# Varying a nanobody against a YlbF family regulator

The target is a YlbF family regulator from a Bacillota bacterium, possibly a single domain of it. The site is mostly helical and mixes hydrophobic, polar and charged side chains.

Target sequence: MIKEKAAELAAAIKESEEYKGLQSARARVKLDPNASDLLDRLQLLQEKIIGLQQQGQAITQEVVEELRTLEGQMQLNLTLRHMVESQQKFEDLMDGVNQILAETLN

Starting nanobody (VHH): QLQLVESGGGLVQAGGSMRLSCAASRNIIFIRVGWHRQAPGKQRELVARIYLGFPYYADSVKGRFTISRDNTKNTVYLQMNSLKVEDTAVYYCAAAETSDSPPYWGQGTQVTVSS

Computed backbone of the complex, before any changes:
């Protein structure tokens, strides 16, 4: 019964405007070469930063400048702005669901 | 795995300013980090969130609060200006690695705004 109710909840979440909007926004990012390139570059930068931290090394000034440049470019990209906004709406939905569970199980 | 430590709370007079800090135990570049608050007898509510340099604000704090991030310190800040008595709450830092998983929560820091 618990697993059945969880499946019903998941189905309801997948039918939500918020979930559908986020999936659509993510698909648009994949179809936008400029947006996809920015995310790829940021992913490579993250891997570099994680590597430095795992070796106990400081994040260099060059890395900080590259991150600032990428963030600026991302903020000007309308496809990425829309995706982030859609993600916020979905997170608001999920925050509400999680709050109900937490309050009920206190 | 990811630990969050809030600081900067306390007592402030209405109209005043305060800055909260949330220090993360590891890199937060791709992590959605934000602030929630819970006033006595009320539900916890989102205040502000930052992801990939994009801030988001609840309507009740727009224009008064500013969220920012320092990736070299793995720290997120909430600058709270023009504070109102209604802003009195425990403020929690929250971080989510994915949009569909439960966030990590800090222990909370009390903000009290007196008239």
């Amino acid at each position: 019964m618990i697993k059945e109710k969880a499946a019903e909840l998941a189905a309801a979440i997948k039918e939500s405007e918020e979930y559908k909007g986020l999936q659509s926004a993510r698909a648009r990012v994949k179809l936008d070469p400029n947006a996809s390139d920015l995310l790829d570059r940021l992913q490579l930068l993250q891997e570099k930063i994680i590597g430095l931290q795992q070796q106990g090394q400081a994040i260099t000034q060059e890395v900080v400048e590259e991150l600032r440049t990428l963030e600026g470019q991302m903020q000007l990209n309308l496809t990425l702005r829309h995706m982030v906004e859609s993600q916020q709406k979905f997170e608001d939905l999920m925050d509400g669901v999680n709050q109900i569970l937490a309050e009920t199980l206190n | 795995q990811l630990q969050l430590v809030e600081s900067g709370g306390g007592l402030v007079q209405a109209g005043g300013s305060m800055r909260l800090s949330c220090a993360a135990s590891r890199n937060i570049i791709f992590i959605r980090v934000g602030w929630h608050r819970q006033a006595p007898g009320k539900q916890r509510e989102l205040v502000a969130r930052i992801y990939l340099g994009f801030p988001y604000y609840a309507d009740s704090v727009k224009g008064r609060f500013t969220i920012s991030r320092d990736n070299t310190k793995n720290t997120v800040y909430l600058q709270m200006n023009s504070l109102k008595v209604e802003d009195t709450a425990v403020y929690y830092c929250a971080a989510a690695e994915t949009s569909d998983s439960p966030p990590y929560w800090g222990q909370g820091t009390q903000v009290t705004v007196s008239s």

Every structure and outcome here is a computational prediction, with nothing measured in the laboratory. Residues are numbered sequentially along each chain, not by an antibody scheme.

In the starting model, the binder's CDR1 loop reaches target L42, Q46, L67 and E91, CDR2 lies across target M74, Q75, V84 and Q88, and CDR3 meets target R26. Each variant is built on and compared with the current lead, the best design so far.

## S99L

Binder S99, in CDR3, hydrogen-bonds to target R26. With leucine here, the variant is superior by the score and becomes the current lead.

L99 gives up that bond and rests against target Q87 and F90, while binder D100 gains contact with target M94. Covering this surface is probably worth more than the serine's hydrogen bond, for which water competes.

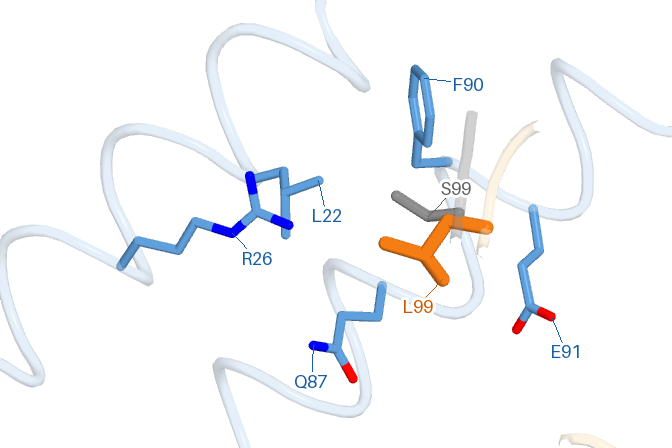
S99L with target L22, R26, Q87, F90 and E91, showing the old side chain in gray, the new one in orange and target residues in blue. Throughout, dashed lines are the polar contacts of just the one model drawn; a bond that most other predictions lack is treated as absent in the text.

## F54D

The ring of F54, in CDR2, sits among target M74, Q75, R81 and V84. The aspartate variant is far inferior by the score.

The binder can no longer be placed reliably, so there are no new contacts to read. A short, charged side chain presumably cannot replace a ring lying against methionine and valine.

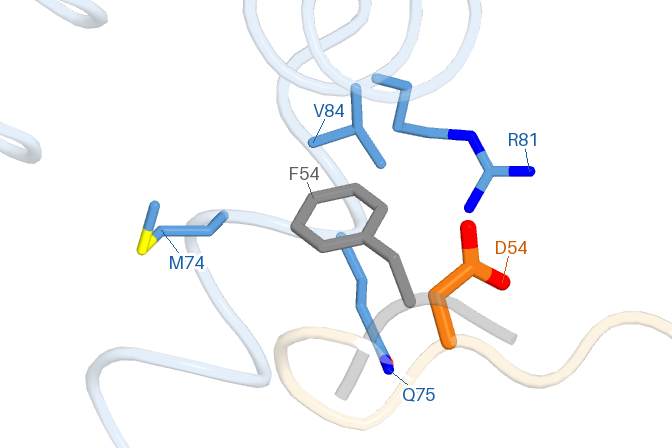
F54D with target M74, Q75, R81 and V84.

## S101T

CDR3 residue S101 only grazes target N98, and threonine adds a methyl group to it. The score is essentially unchanged, so serine stays.

T101 makes no lasting contact, which suggests that this position lies outside the working interface.

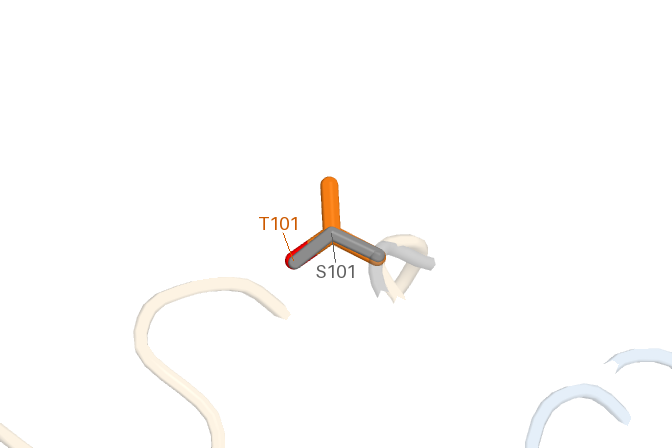
S101T, with no target residue near enough to be drawn.

## N27E

N27, in CDR1, lightly brushes target I49, Q53 and I59. Glutamate scores about level with the current lead and is not kept.

The longer side chain settles against target Q53, but this contact apparently adds little.

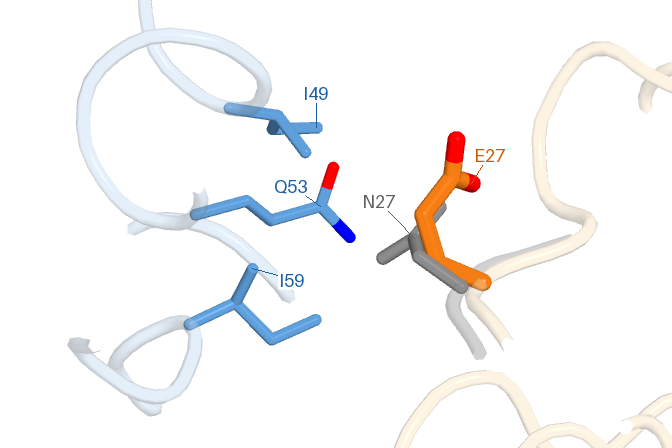
N27E beside target I49, Q53 and I59.

## Y51K + L99G

CDR2 residue Y51 has marginal contact with target Q87, while binder L99 lies against target Q87 and F90. Changing them to lysine and glycine gives a variant that is inferior by the score.

Neither new residue holds a contact. Binder R49 also loses its packing against target E91, and binder D100 leaves target M94. Removing the useful leucine is a plausible cause, though the lysine may share the blame.

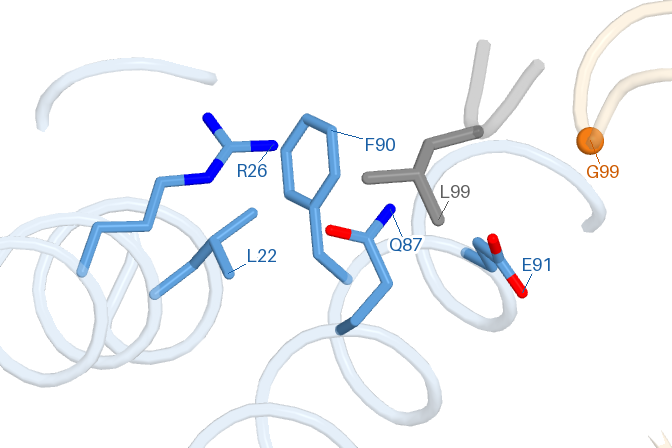
The L99G substitution with target L22, R26, Q87, F90 and E91.

## L52K

L52, in CDR2, makes a hydrophobic contact with target L42. Lysine in its place is inferior by the score.

K52 touches target L42 and M74, and binder F54 gains target L80, while binder T72 loses target V64. The likely cost is a charge placed among nonpolar side chains, which added contacts need not repay.

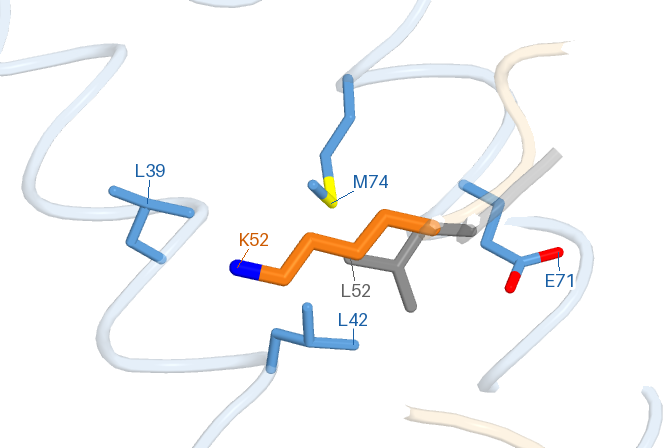
L52K among target L39, L42, E71 and M74.

## N27Q

Glutamine lengthens binder N27, at the fringe of target I49, Q53 and I59, while keeping its neutral amide. By the score, the variant is comparable to the current lead, and asparagine stays.

Like glutamate, Q27 leans on target Q53. Neither extra length nor a negative charge seems to matter much here.

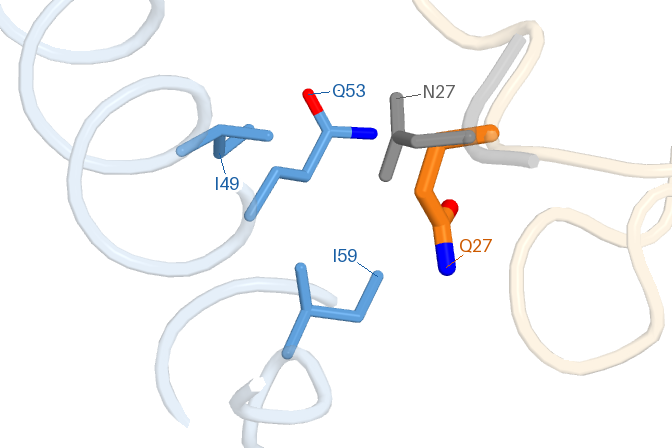
N27Q beside target I49, Q53 and I59.

## L52V

Valine shortens binder L52, the neighbor of target L42. The score hardly moves, and the current lead keeps leucine.

V52 contacts target L42 and M74, while binder I29 and T72 lose target I49 and V64, respectively. Lysine reaches the same partners and fares worse, so nonpolar character appears to be what counts.

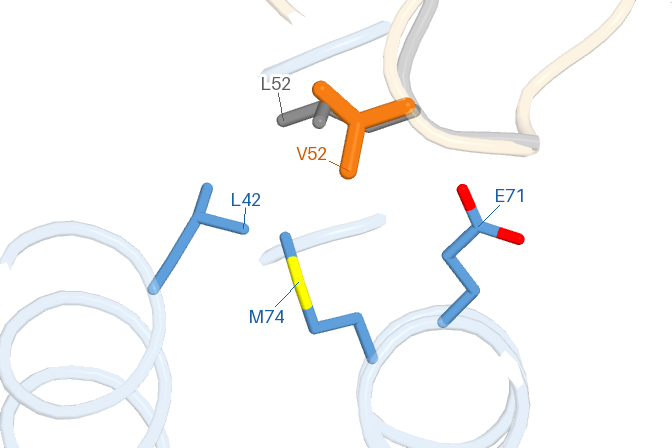
L52V with target L42, E71 and M74.

## F30L + Y51W

F30, in CDR1, covers target L42, Q46 and I49, and binder Y51 just reaches target Q87. Shrinking the first to leucine and enlarging the second to tryptophan leaves the score about the same. The pair is not carried forward.

L30 meets target L42, Q43 and Q46, and W51 spreads over target M83, V84 and Q87. Among other shifts, binder R49 loses its salt bridges to target D92 and D95. Gains and losses may cancel, but the effect of each substitution cannot be separated.

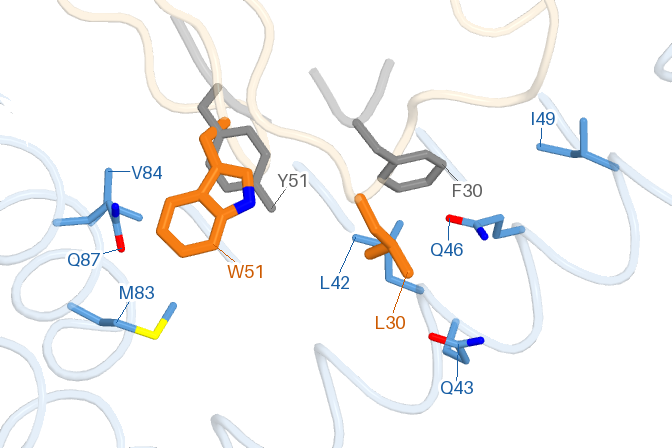
F30L + Y51W with target L42, Q43, Q46, I49, M83, V84 and Q87.

## L52E + G53K

In CDR2, L52 touches target L42, and the backbone of G53 hydrogen-bonds to target Q75. With glutamate and lysine at these positions, the variant is far inferior by the score.

No dependable arrangement of the complex emerges. Burying new charges may be too costly, or lysine may crowd the space around the former glycine.

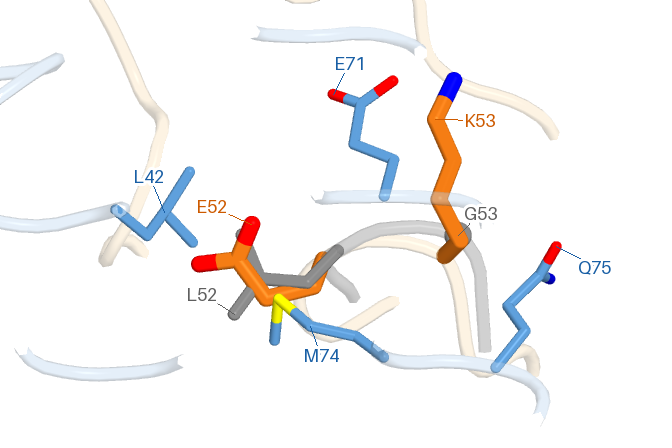
L52E + G53K with target L42, E71, M74 and Q75.

## L52N

Binder L52, against target L42, becomes asparagine, which is similar in size but polar. This variant is inferior by the score.

N52 only skims target L42, E71 and M74. Together with the lysine and valine results, this suggests that even an uncharged polar group suits the patch poorly.

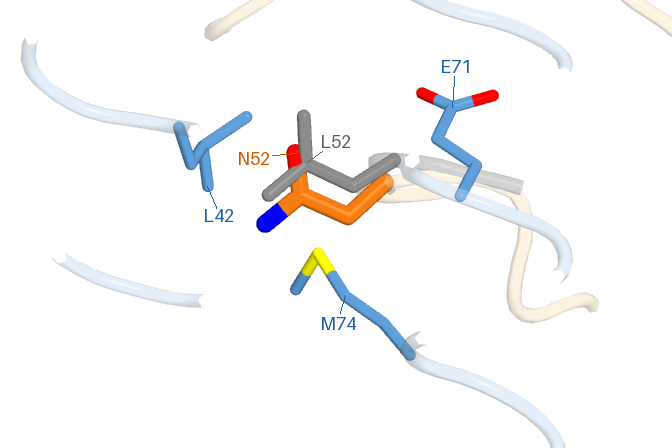
L52N near target L42, E71 and M74.

## I29F

I29, in CDR1, rests on target I49 and L67. Phenylalanine, also hydrophobic but larger, proves inferior by the score.

F29 keeps both partners and adds target I59. Binder N71 gains target L67, while binder D100 loses target M94. The local contacts do not explain the result, although the ring might shift how the whole binder sits.

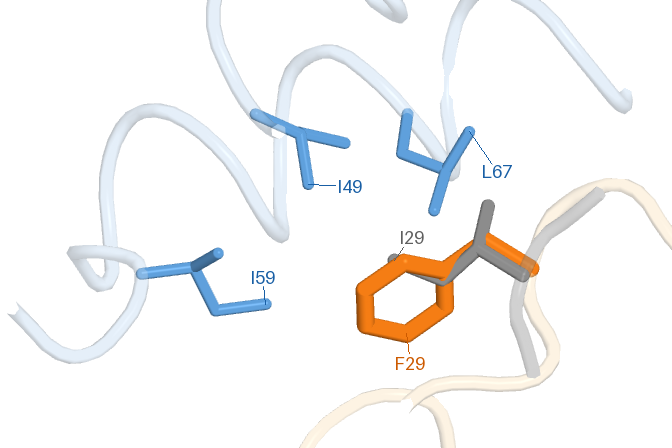
I29F with target I49, I59 and L67.

## R32H

CDR1 residue R32 hydrogen-bonds to target Q87 and lies along target E91, forming a salt bridge with it. By the score, histidine is far inferior.

H32 has no stable contact, and binder L99 and D100 lose target F90 and M94, respectively. A new hydrogen bond from binder Y56 to target D92 does not compensate. Histidine, short and mostly neutral, probably lacks both the reach and the charge required.

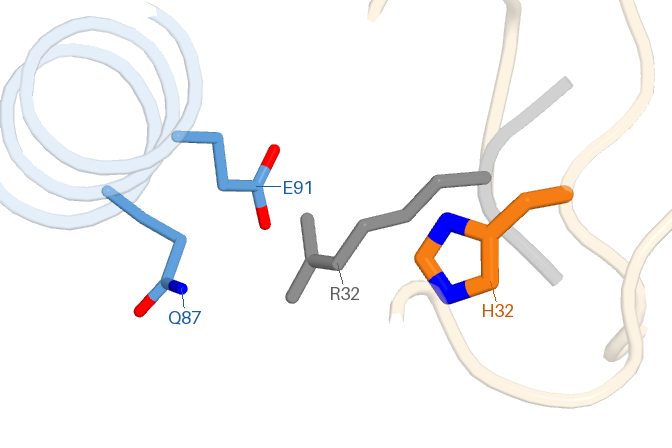
R32H facing target Q87 and E91.

## R49K + Y56D

In CDR2, R49 hydrogen-bonds to target Q88, touches target E91 and forms salt bridges with target D92 and D95. Binder Y56 rests on target Q88. The variant with lysine and aspartate is inferior by the score.

K49 pairs with target E91 and D92 but not D95, and binder D100 loses target M94. D56 still touches target Q88 but brings its negative charge near target D92. Repulsion and the loss of arginine's broad charged group could both contribute.

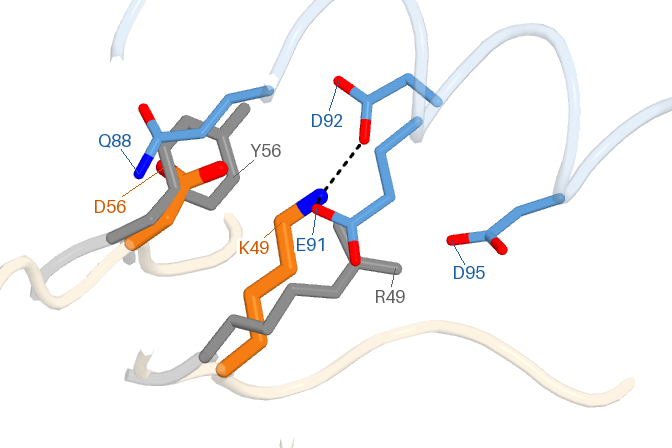
R49K + Y56D with target Q88, E91, D92 and D95.

## F54T

Threonine replaces the binder's F54 ring amid target M74, Q75, R81 and V84. The result is far inferior by the score.

As with aspartate, the binder's placement becomes uncertain. Because threonine is neutral, the shared problem is probably the loss of a large hydrophobic surface.

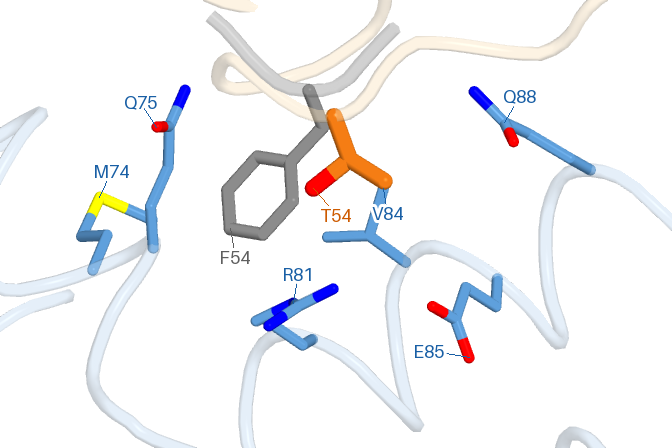
F54T with target M74, Q75, R81, V84, E85 and Q88.

## R32K

Lysine preserves the positive charge of binder R32, the partner of target Q87 and E91. The variant is far inferior by the score.

K32 keeps the salt bridge but loses the hydrogen bond to target Q87. Neither it nor binder R49 packs against target E91, and binder L99 leaves target Q87 and F90. Charge alone appears insufficient: arginine's flat guanidinium group seems to engage both partners as neither lysine nor histidine can.

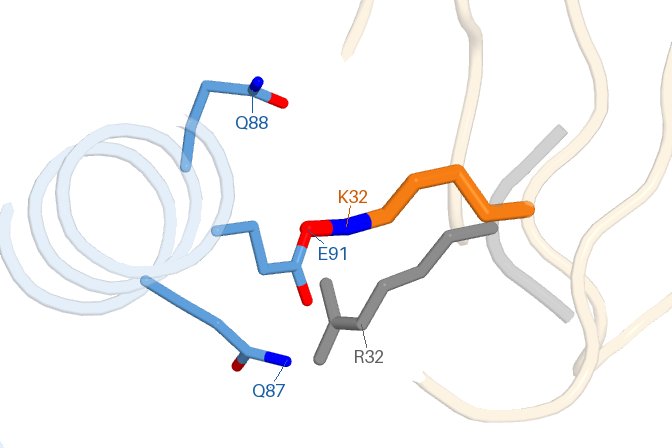
R32K with target Q87, Q88 and E91.

## G53S

Binder G53 hydrogen-bonds to target Q75 through its backbone. Serine is superior by the score and joins S99L in the current lead.

S53 retains that bond, adds a side-chain hydrogen bond to target Q75, and meets target E71 through packing and a backbone hydrogen bond. Binder L52 gains target E71 and M74, although binder T72 loses target V64. The small hydroxyl side chain likely suits this polar spot, and replacing glycine may also steady the loop.

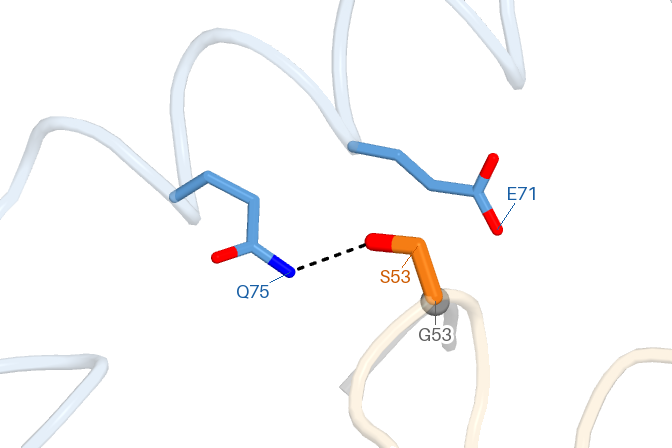
G53S beside target E71 and Q75.

## I31W + Y51W

I31, in CDR1, has no persistent target contact, and binder Y51 only grazes target L42 and Q87. With tryptophan at both positions, the variant is superior by the score and becomes the current lead.

W51 fits against target L42, M74 and V84, while W31 stays clear of the target and binder I29 loses target L67. Better filling of the hydrophobic patch is a reasonable explanation. However, Y51W brings no net gain when paired with F30L, and W31 could help indirectly, so the credit belongs to the pair.

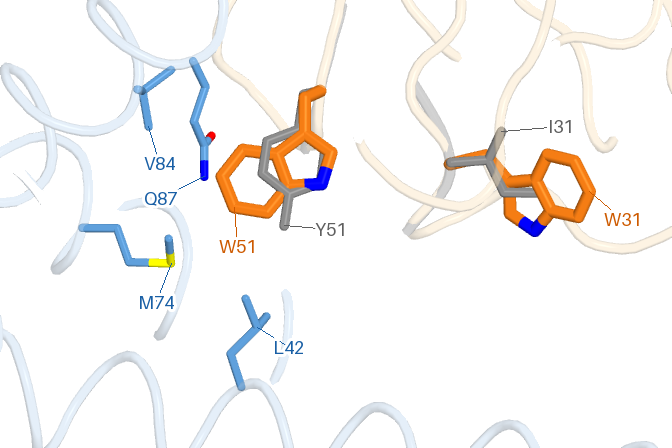
I31W + Y51W with target L42, M74, V84 and Q87.

## L52Y + F54Y

Binder L52 now contacts target L42, E71 and M74, and binder F54 contacts target M74, Q75 and V84. Tyrosine at both positions is far inferior by the score.

Y52 meets target L42, L67 and E71, and Y54 keeps the ring's contacts while hydrogen-bonding to the backbone of target M74. Binder F30, however, loses target L42, and binder W51 loses target M74. The added bulk of either tyrosine may displace these neighbors.

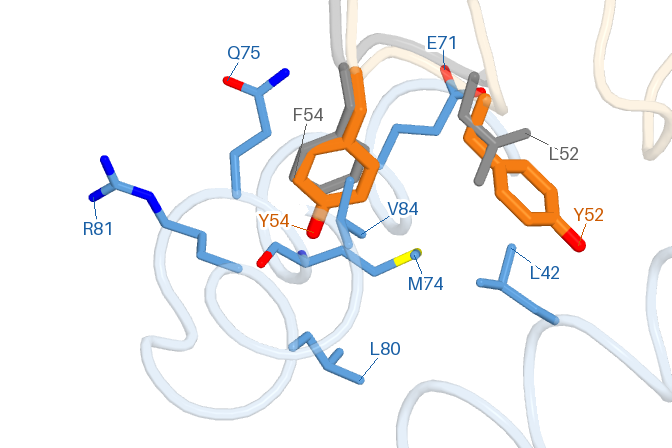
L52Y + F54Y with target L42, E71, M74, Q75, L80, R81 and V84.

## The final design: I31W + Y51W + G53S + S99L

The best design overall carries these four substitutions. It is far superior to the start by the score, and its interface is predicted with confidence.

Final sequence: QLQLVESGGGLVQAGGSMRLSCAASRNIIFWRVGWHRQAPGKQRELVARIWLSFPYYADSVKGRFTISRDNTKNTVYLQMNSLKVEDTAVYYCAAAETLDSPPYWGQGTQVTVSS

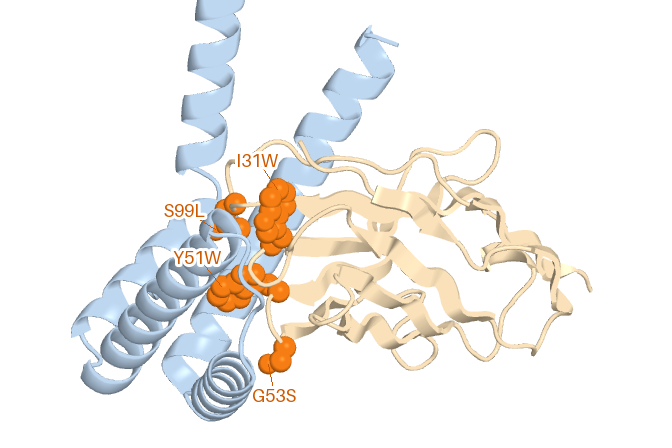
The final complex, with the target in pale blue, the binder in pale orange and the side chains that differ from the start as orange spheres.

## What this target wants from a binder

The predictions favor a hydrophobic CDR2 over target L42, M74 and V84. That means phenylalanine at binder position 54, leucine or valine at 52, and tryptophan at 51, whose benefit is seen only alongside W31. Within this stretch, serine at 53 suits target E71 and Q75.

At the acidic patch of target E91, D92 and D95, predicted binding is best with arginine at binder position 32 and with R49 and Y56 retained. Nearby, leucine is preferred to serine at binder position 99, where it finally rests on target Q87 and E91. Binder I29 and F30 cover the area around target I49, while binder positions 27 and 101 tolerate the substitutions tried.

The predictions argue against small polar or charged residues at binder position 54, lysine or asparagine at 52, phenylalanine at 29, and even a conservative lysine at 32. From paired substitutions, they also disfavor charges at 52 and 53, tyrosines at both 52 and 54, and possibly an acidic side chain beside target D92.